# Reading a helical binder's interface with a TetR-type protein

A lone cysteine lies among the helices at this site on the target, an HTH tetR-type domain-containing protein from Bacillota. A 63-residue minibinder meets the site with two helices. All structures and binding outcomes here are computer predictions, not measurements.

Target sequence: MRKKIENDVILGAALRVFARYGYRKATLEDITSELNMTAAGIYAYAESKRELYEQTVSFAMLRWQDRVKNAVSQEQAASSKFTVLCSSALLYLAEDKDFSALLERDPSIFPMFPTVDPYEDINAASVGIIEEILSLGMKTGEFRELDAKTVSEVLFSMYKGFIIHAYVQGESEFIEKNLPQTLDLILRGIEKK

Starting binder: QPSRVAIYLDDHYARFKAETDNDDDDLDDDDLDDDERFRRRHRRRIKKLAKRIYRIFRPRADQ

In silico complex, binder last:
Amino acid sequence: MRKKIENDVILGAALRVFARYGYRKATLEDITSELNMTAAGIYAYAESKRELYEQTVSFAMLRWQDRVKNAVSQEQAASSKFTVLCSSALLYLAEDKDFSALLERDPSIFPMFPTVDPYEDINAASVGIIEEILSLGMKTGEFRELDAKTVSEVLFSMYKGFIIHAYVQGESEFIEKNLPQTLDLILRGIEKK
Amino acid sequence: QPSRVAIYLDDHYARFKAETDNDDDDLDDDDLDDDERFRRRHRRRIKKLAKRIYRIFRPRADQ
């Protein structure tokens, strides 16, 4: 209990600091000063700034992922789950001012073609959320037969493409122009005839 | 009936609007460092983006 709460407080402060200054400029002292904590206290959680940064990104990604999962779980039909997945995945990122700022500073958080991905397990779990919805829809007869694993990987890649345009390049018009047609195409392609 | 998706979107967007600073505030630029300029620009981008996402999933709510 106490260690879990202290960890979330530390990573929350780190997230704010890294979002404000970026990785290179931010210092461990910026973080310890915000927390009234010693350098020794920070080193109990991470041996380096890089390690603390990766833990901080993971914290933000898991928090975002949990919010999406919870929103999806409130729906029963696979088509409703899919709609909530798409809207919450985008809106929850916009609502997280520190994480979205960090993403603008460091687009490698969602790499398109990673040689090394420190967040691979978290990203695989995101693909798993999509795959579970597709599998449910196939089982219930809402969706036509698909290779759920392959399609979910493609859909997550499309999400990352929208994220790059919207959050990294600041092209919100790309979302407005392309997302409605993309969603319509996907839904018409996966729903049973 | 209003769908659960519609209620979800309205609730989340309302909270987002309530929490978002106004990035149109044109304070003296000489007093802003690069990091504050970045944060202001980011918030303006995010506010516009969130509105466009909301409209895609709730097109009649803004009309």

Each candidate carries replacements in the binder and is compared with the parent sequence, the best design up to that point.

## 1. Lys48→Arg/Phe57→Val

Q: Is Lys48→Arg/Phe57→Val predicted to bind worse than the parent sequence?

A: Yes, worse, and it cannot be placed reliably. On the binder's second helix, Lys48 only grazes target Ser172, while Phe57 rests against target Thr83, Cys86, Ser87 and Leu183. Valine may be too small for that patch, though the replacements are not separated.

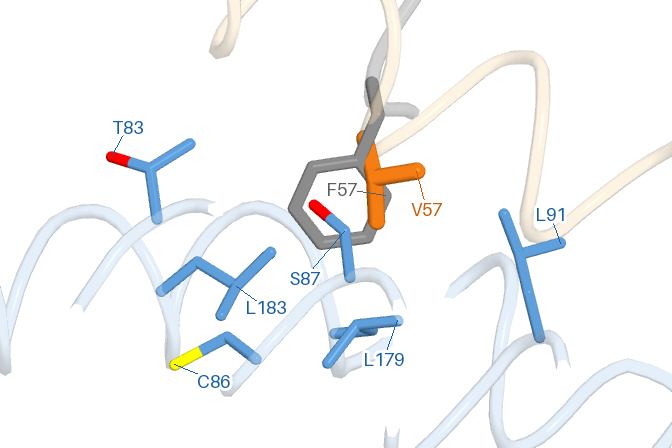
Phe57→Val near target Thr83, Cys86, Ser87 and Leu183, with the old side chain gray, the new one orange and target residues blue. In every panel, a dashed line is a polar contact in that particular model; the text counts only contacts that most of the models share.

## 2. Phe16→Thr/Ile56→His

Q: Would Phe16→Thr/Ile56→His be expected to bind better or worse?

A: Worse, with no dependable pose. Phe16, on the first helix, leans on target Glu95, and Ile56 sits against target Ile175, Leu179 and Pro180. Shrinking the former or putting a polar ring in the latter's greasy surroundings could each cost packing.

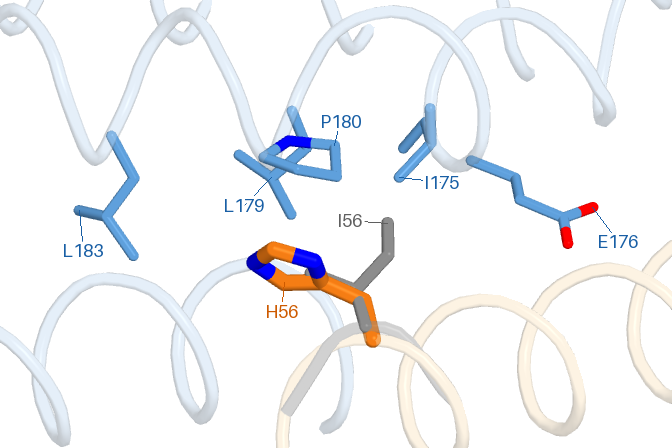
Ile56→His beside target Ile175, Leu179 and Pro180.

## 3. Arg45→Tyr/Arg60→Trp

Q: Is predicted binding preserved with Arg45→Tyr/Arg60→Trp?

A: Preserved and greatly improved, so this becomes the parent sequence. Arg45's salt bridge to target Glu104 gives way to a tyrosine that covers target Gly170 and hydrogen-bonds to the backbone of Ala166, Glu171 and Ser172. Arg60 has no lasting contact, whereas tryptophan spreads across target Thr83, Leu183, Asp184 and Leu187. Either ring could contribute.

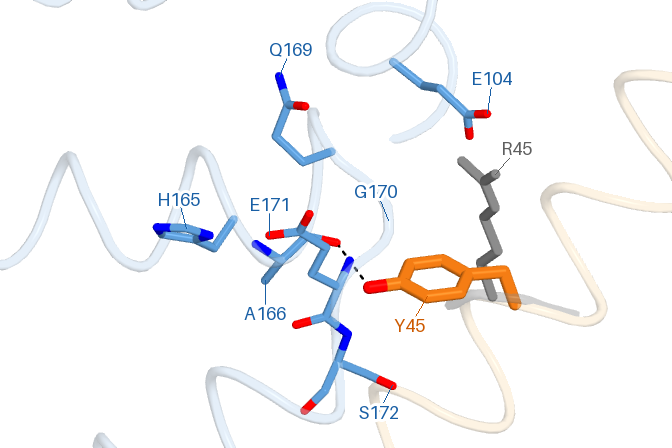
Arg45→Tyr among target Glu104, Ala166, Gly170, Glu171 and Ser172.

## 4. Tyr8→Phe/Glu19→Lys

Q: Does Tyr8→Phe/Glu19→Lys make a better or a worse predicted binder?

A: A better one, and both replacements are carried forward. Tyr8 hydrogen-bonds to target Tyr92; without the hydroxyl, the ring nestles against target Ala71, Ser88 and Tyr92. Glu19 has no stable partner, and lysine only brushes target Glu95, so ring packing seems the likelier explanation.

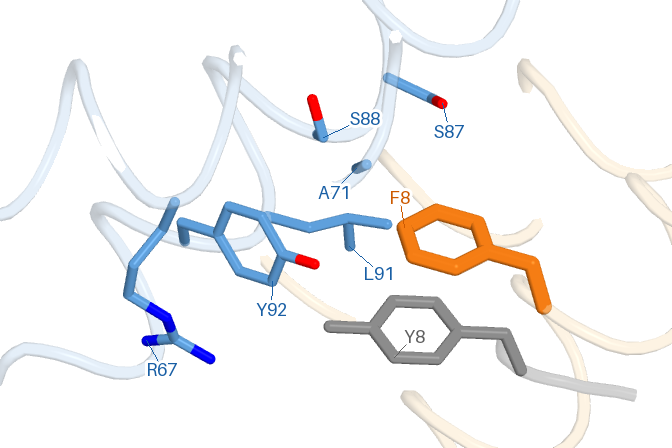
Tyr8→Phe near target Ala71, Ser88 and Tyr92.

## 5. Arg4→Tyr/Val5→Ser

Q: Would Arg4→Tyr/Val5→Ser be a gain or a loss for predicted binding?

A: A loss. At the start of the first helix, Arg4 bonds to the backbone of target Gln74 and pairs with Glu75; tyrosine merely lies against Gln74. Ser5 trades valine's contact with target Val84 for hydrogen bonds to Glu75, apparently too little compensation.

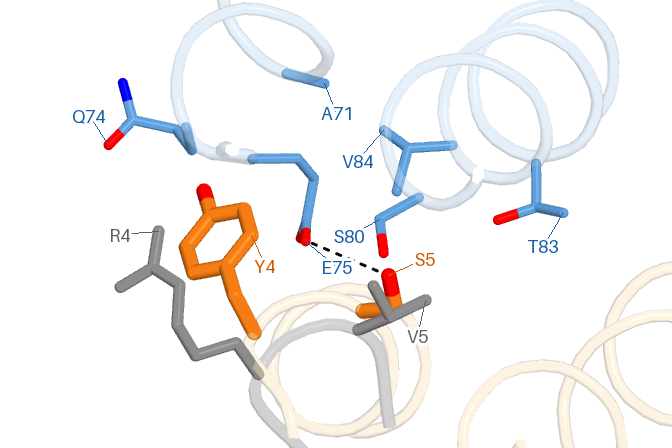
Arg4→Tyr/Val5→Ser near target Gln74, Glu75 and Val84.

## 6. Val5→Trp/Leu9→Lys

Q: Is Val5→Trp/Leu9→Lys modelled as a worse binder than the parent sequence?

A: Yes, far worse. Trp5 reaches target Thr83 as well as Val84, while Lys9 loses leucine's light touch on target Ser87 and Leu91. Binder Arg4 and Phe8 also shed contacts as Ile7 gains some, suggesting that added bulk or charge shifts the first helix.

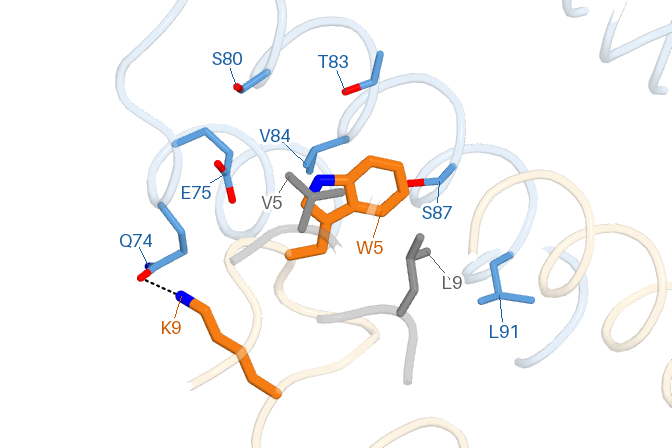
Val5→Trp/Leu9→Lys near target Thr83, Val84, Ser87 and Leu91.

## 7. Lys19→Asp

Q: Should we expect Lys19→Asp to bind better or worse?

A: Neither; about the same, and the parent sequence stays. Lysine's marginal contact with target Glu95 disappears. Since reversing the charge matters so little, Phe8 probably accounts for candidate 4's gain.

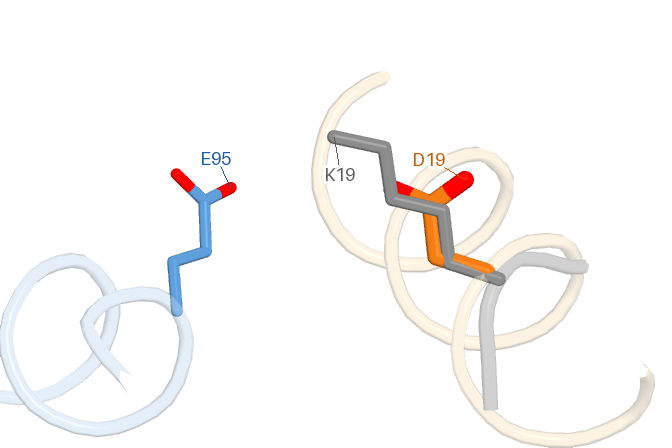
Lys19→Asp with target Glu95.

## 8. Phe38→Leu/Arg43→Tyr

Q: Does computed binding hold up with Phe38→Leu/Arg43→Tyr?

A: No, it is reduced. Phe38, on the second helix, covers target Ala101, Glu104 and Arg105, but leucine scarcely reaches Arg105. Tyr43 replaces a like-charge encounter with target Lys97 by packing against it. That looks helpful, making the lost phenylalanine the likelier cost.

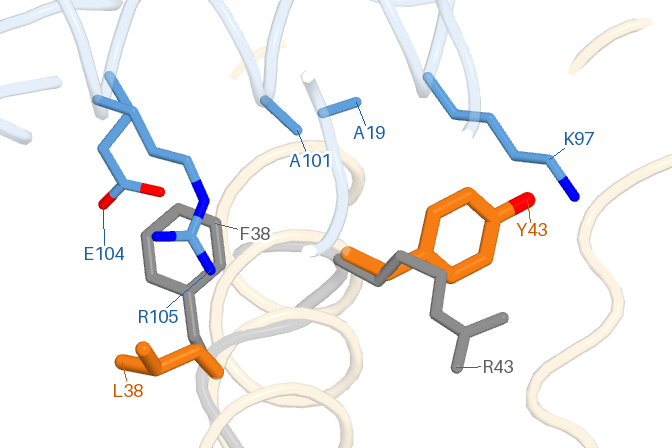
Phe38→Leu/Arg43→Tyr near target Lys97, Ala101, Glu104 and Arg105.

## 9. His42→Tyr/Tyr45→His

Q: How would you assess His42→Tyr/Tyr45→His: a better or a worse predicted binder?

A: A much worse one. His42 hydrogen-bonds to target Ser100, Glu104 and the Ala101 backbone, whereas tyrosine bonds to the backbone of Ser100 and Tyr167. His45 keeps tyrosine's bond to target Ala166 but loses those to Glu171 and Ser172. Either disrupted network might be responsible.

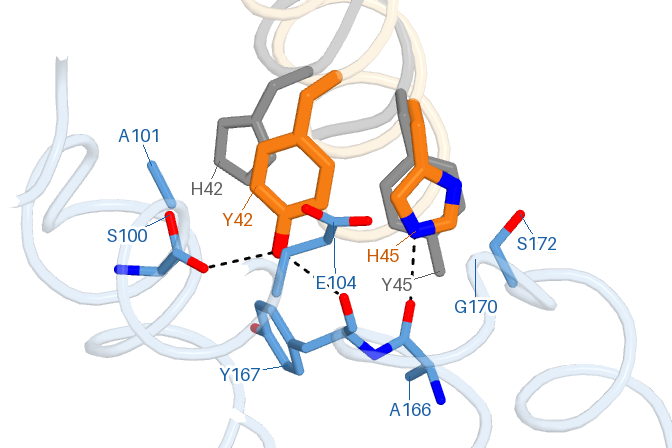
His42→Tyr/Tyr45→His near target Ser100, Glu104, Ala166 and Ser172.

## 10. Phe57→His

Q: Is Phe57→His a predicted gain or loss?

A: A loss. Histidine still meets target Cys86, Ser87 and Leu183, but no longer Leu179. This single replacement suggests that the patch prefers a larger, less polar ring.

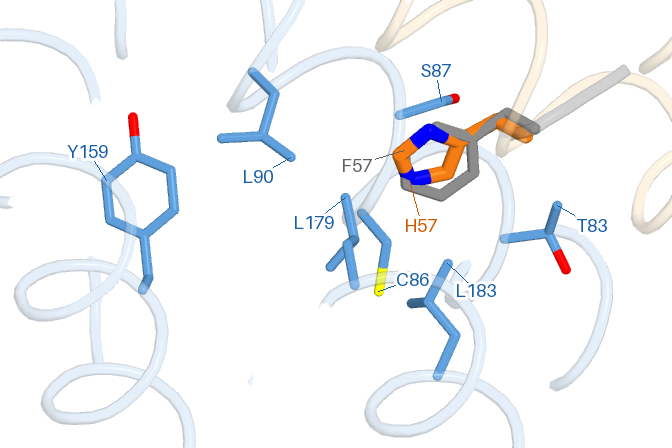
Phe57→His near target Cys86, Ser87, Leu179 and Leu183.

## 11. Phe16→Asp/Phe57→Glu

Q: Is Phe16→Asp/Phe57→Glu expected to bind worse than the parent sequence?

A: Yes, far worse, and its placement is uncertain. In the parent's arrangement, Asp16 would put negative charge where phenylalanine covers target Ala94 and Glu95. Glu57 would bring charge among target Cys86, Leu179 and Leu183. Both are plausibly costly.

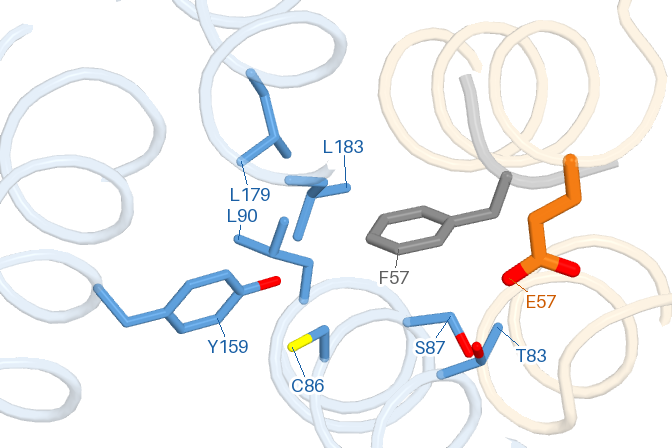
Phe57→Glu laid onto the parent's pose, near target Cys86, Leu179 and Leu183.

## 12. Leu9→Glu/Lys48→Ala

Q: Would Leu9→Glu/Lys48→Ala bind better or worse in the prediction?

A: Much worse, with no trustworthy pose. Leu9 only skims target Ser87 and Leu91, and Lys48 target Ser172, so these contacts hardly explain the drop. Leucine might help hold the binder's helices together, but that is conjecture.

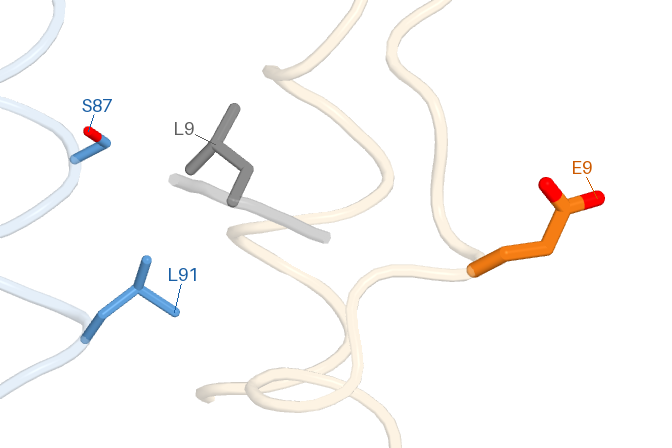
Leu9→Glu laid onto the parent's pose, near target Ser87 and Leu91.

## 13. Leu9→Ala/Arg52→Lys

Q: Is modelled binding preserved with Leu9→Ala/Arg52→Lys?

A: No, it is sharply reduced. Ala9 retains only a faint touch on target Leu91. Lys52 keeps arginine's bonds to target Ser172 and Glu176 but loses Glu173, perhaps for want of the broad guanidinium group. Still, this candidate shares the loss of Leu9 with candidates 6 and 12, so lysine cannot take the blame alone.

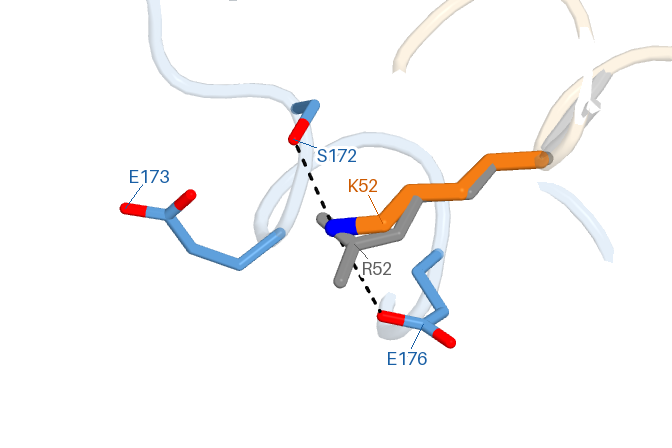
Arg52→Lys near target Ser172, Glu173 and Glu176.

## 14. His12→Trp

Q: Does His12→Trp turn this into a better or a worse predicted binder?

A: A better binder, and the new parent sequence. Like histidine, tryptophan lies against target Leu91 and Tyr92 and hydrogen-bonds to Glu95, but it also packs against Glu95. The larger ring probably buries more surface while still offering an NH donor.

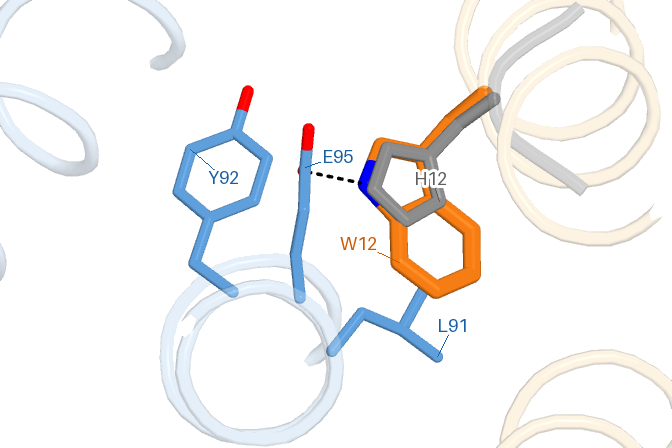
His12→Trp beside target Leu91, Tyr92 and Glu95.

## 15. Lys19→Gln/Trp60→Arg

Q: Would Lys19→Gln/Trp60→Arg be a gain or a loss for computed binding?

A: Neither, so the parent sequence stands. Gln19 gives up the salt bridge that lysine now makes with target Glu95. Arg60 loses target Leu187 but keeps Leu183, pairs with Asp184 and bonds to the Pro180 backbone. These polar contacts may offset the lost ring.

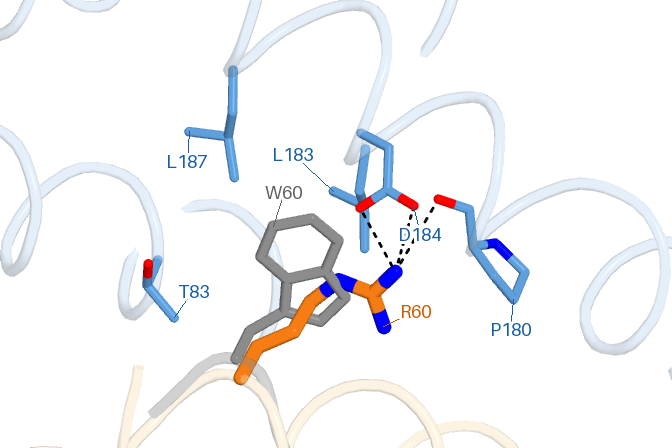
Trp60→Arg near target Pro180, Leu183, Asp184 and Leu187.

## 16. Tyr45→Arg/Trp60→Tyr

Q: Is Tyr45→Arg/Trp60→Tyr predicted to bind worse than the parent sequence?

A: No, they are comparable, and the parent is kept. Arg45 exchanges tyrosine's backbone bonds for a salt bridge to target Glu104, while Tyr60 still covers target Leu183 and Leu187. Together with candidate 15, this suggests that a ring at either position may suffice.

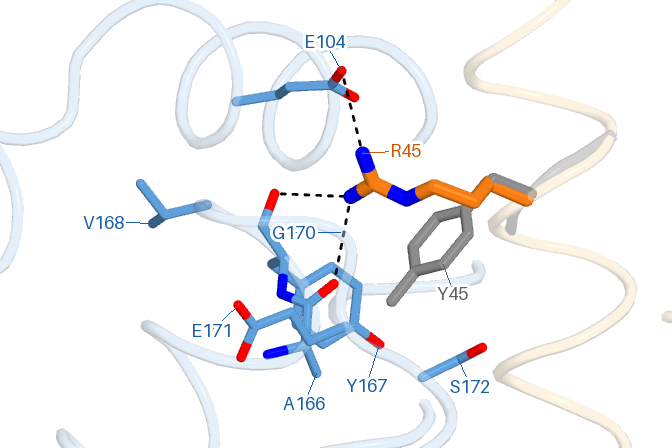
Tyr45→Arg near target Glu104, Ala166, Gly170 and Ser172.

## What the target asks of a binder

The best design overall is candidate 14, carrying Tyr8→Phe/His12→Trp/Glu19→Lys/Arg45→Tyr/Arg60→Trp. It has a confidently modelled interface and is predicted to bind far better than the starting binder.

Final binder: QPSRVAIFLDDWYARFKAKTDNDDDDLDDDDLDDDERFRRRHRRYIKKLAKRIYRIFRPWADQ

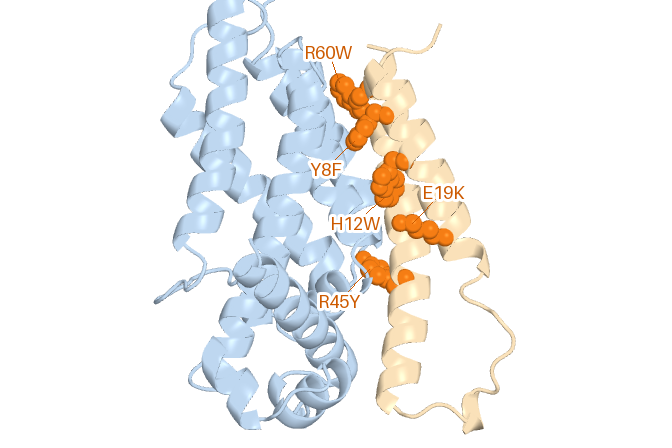
The whole final complex, with the target pale blue, the binder pale orange and side chains that differ from the start as orange spheres.

On the binder's first helix, the predictions favor Phe8 and Trp12 against the target's Tyr92 region, with tryptophan also bonding to Glu95. On the second, they favor nonpolar Phe57 beside target Cys86, Leu179 and Leu183. Tyr45 and Trp60 do well together, although each gives way to arginine in a comparable candidate that keeps a ring at the other position. Position 19 tolerates either charge.

Paired replacements give less certain support for keeping nonpolar Val5, Leu9, Phe16, Phe38 and Ile56. The same holds for Arg4, His42 and Arg52, which face target Glu75, Glu104 and Glu173/Glu176, respectively. The predictions argue most consistently against making Leu9, Phe16 or Phe57 smaller, more polar or charged.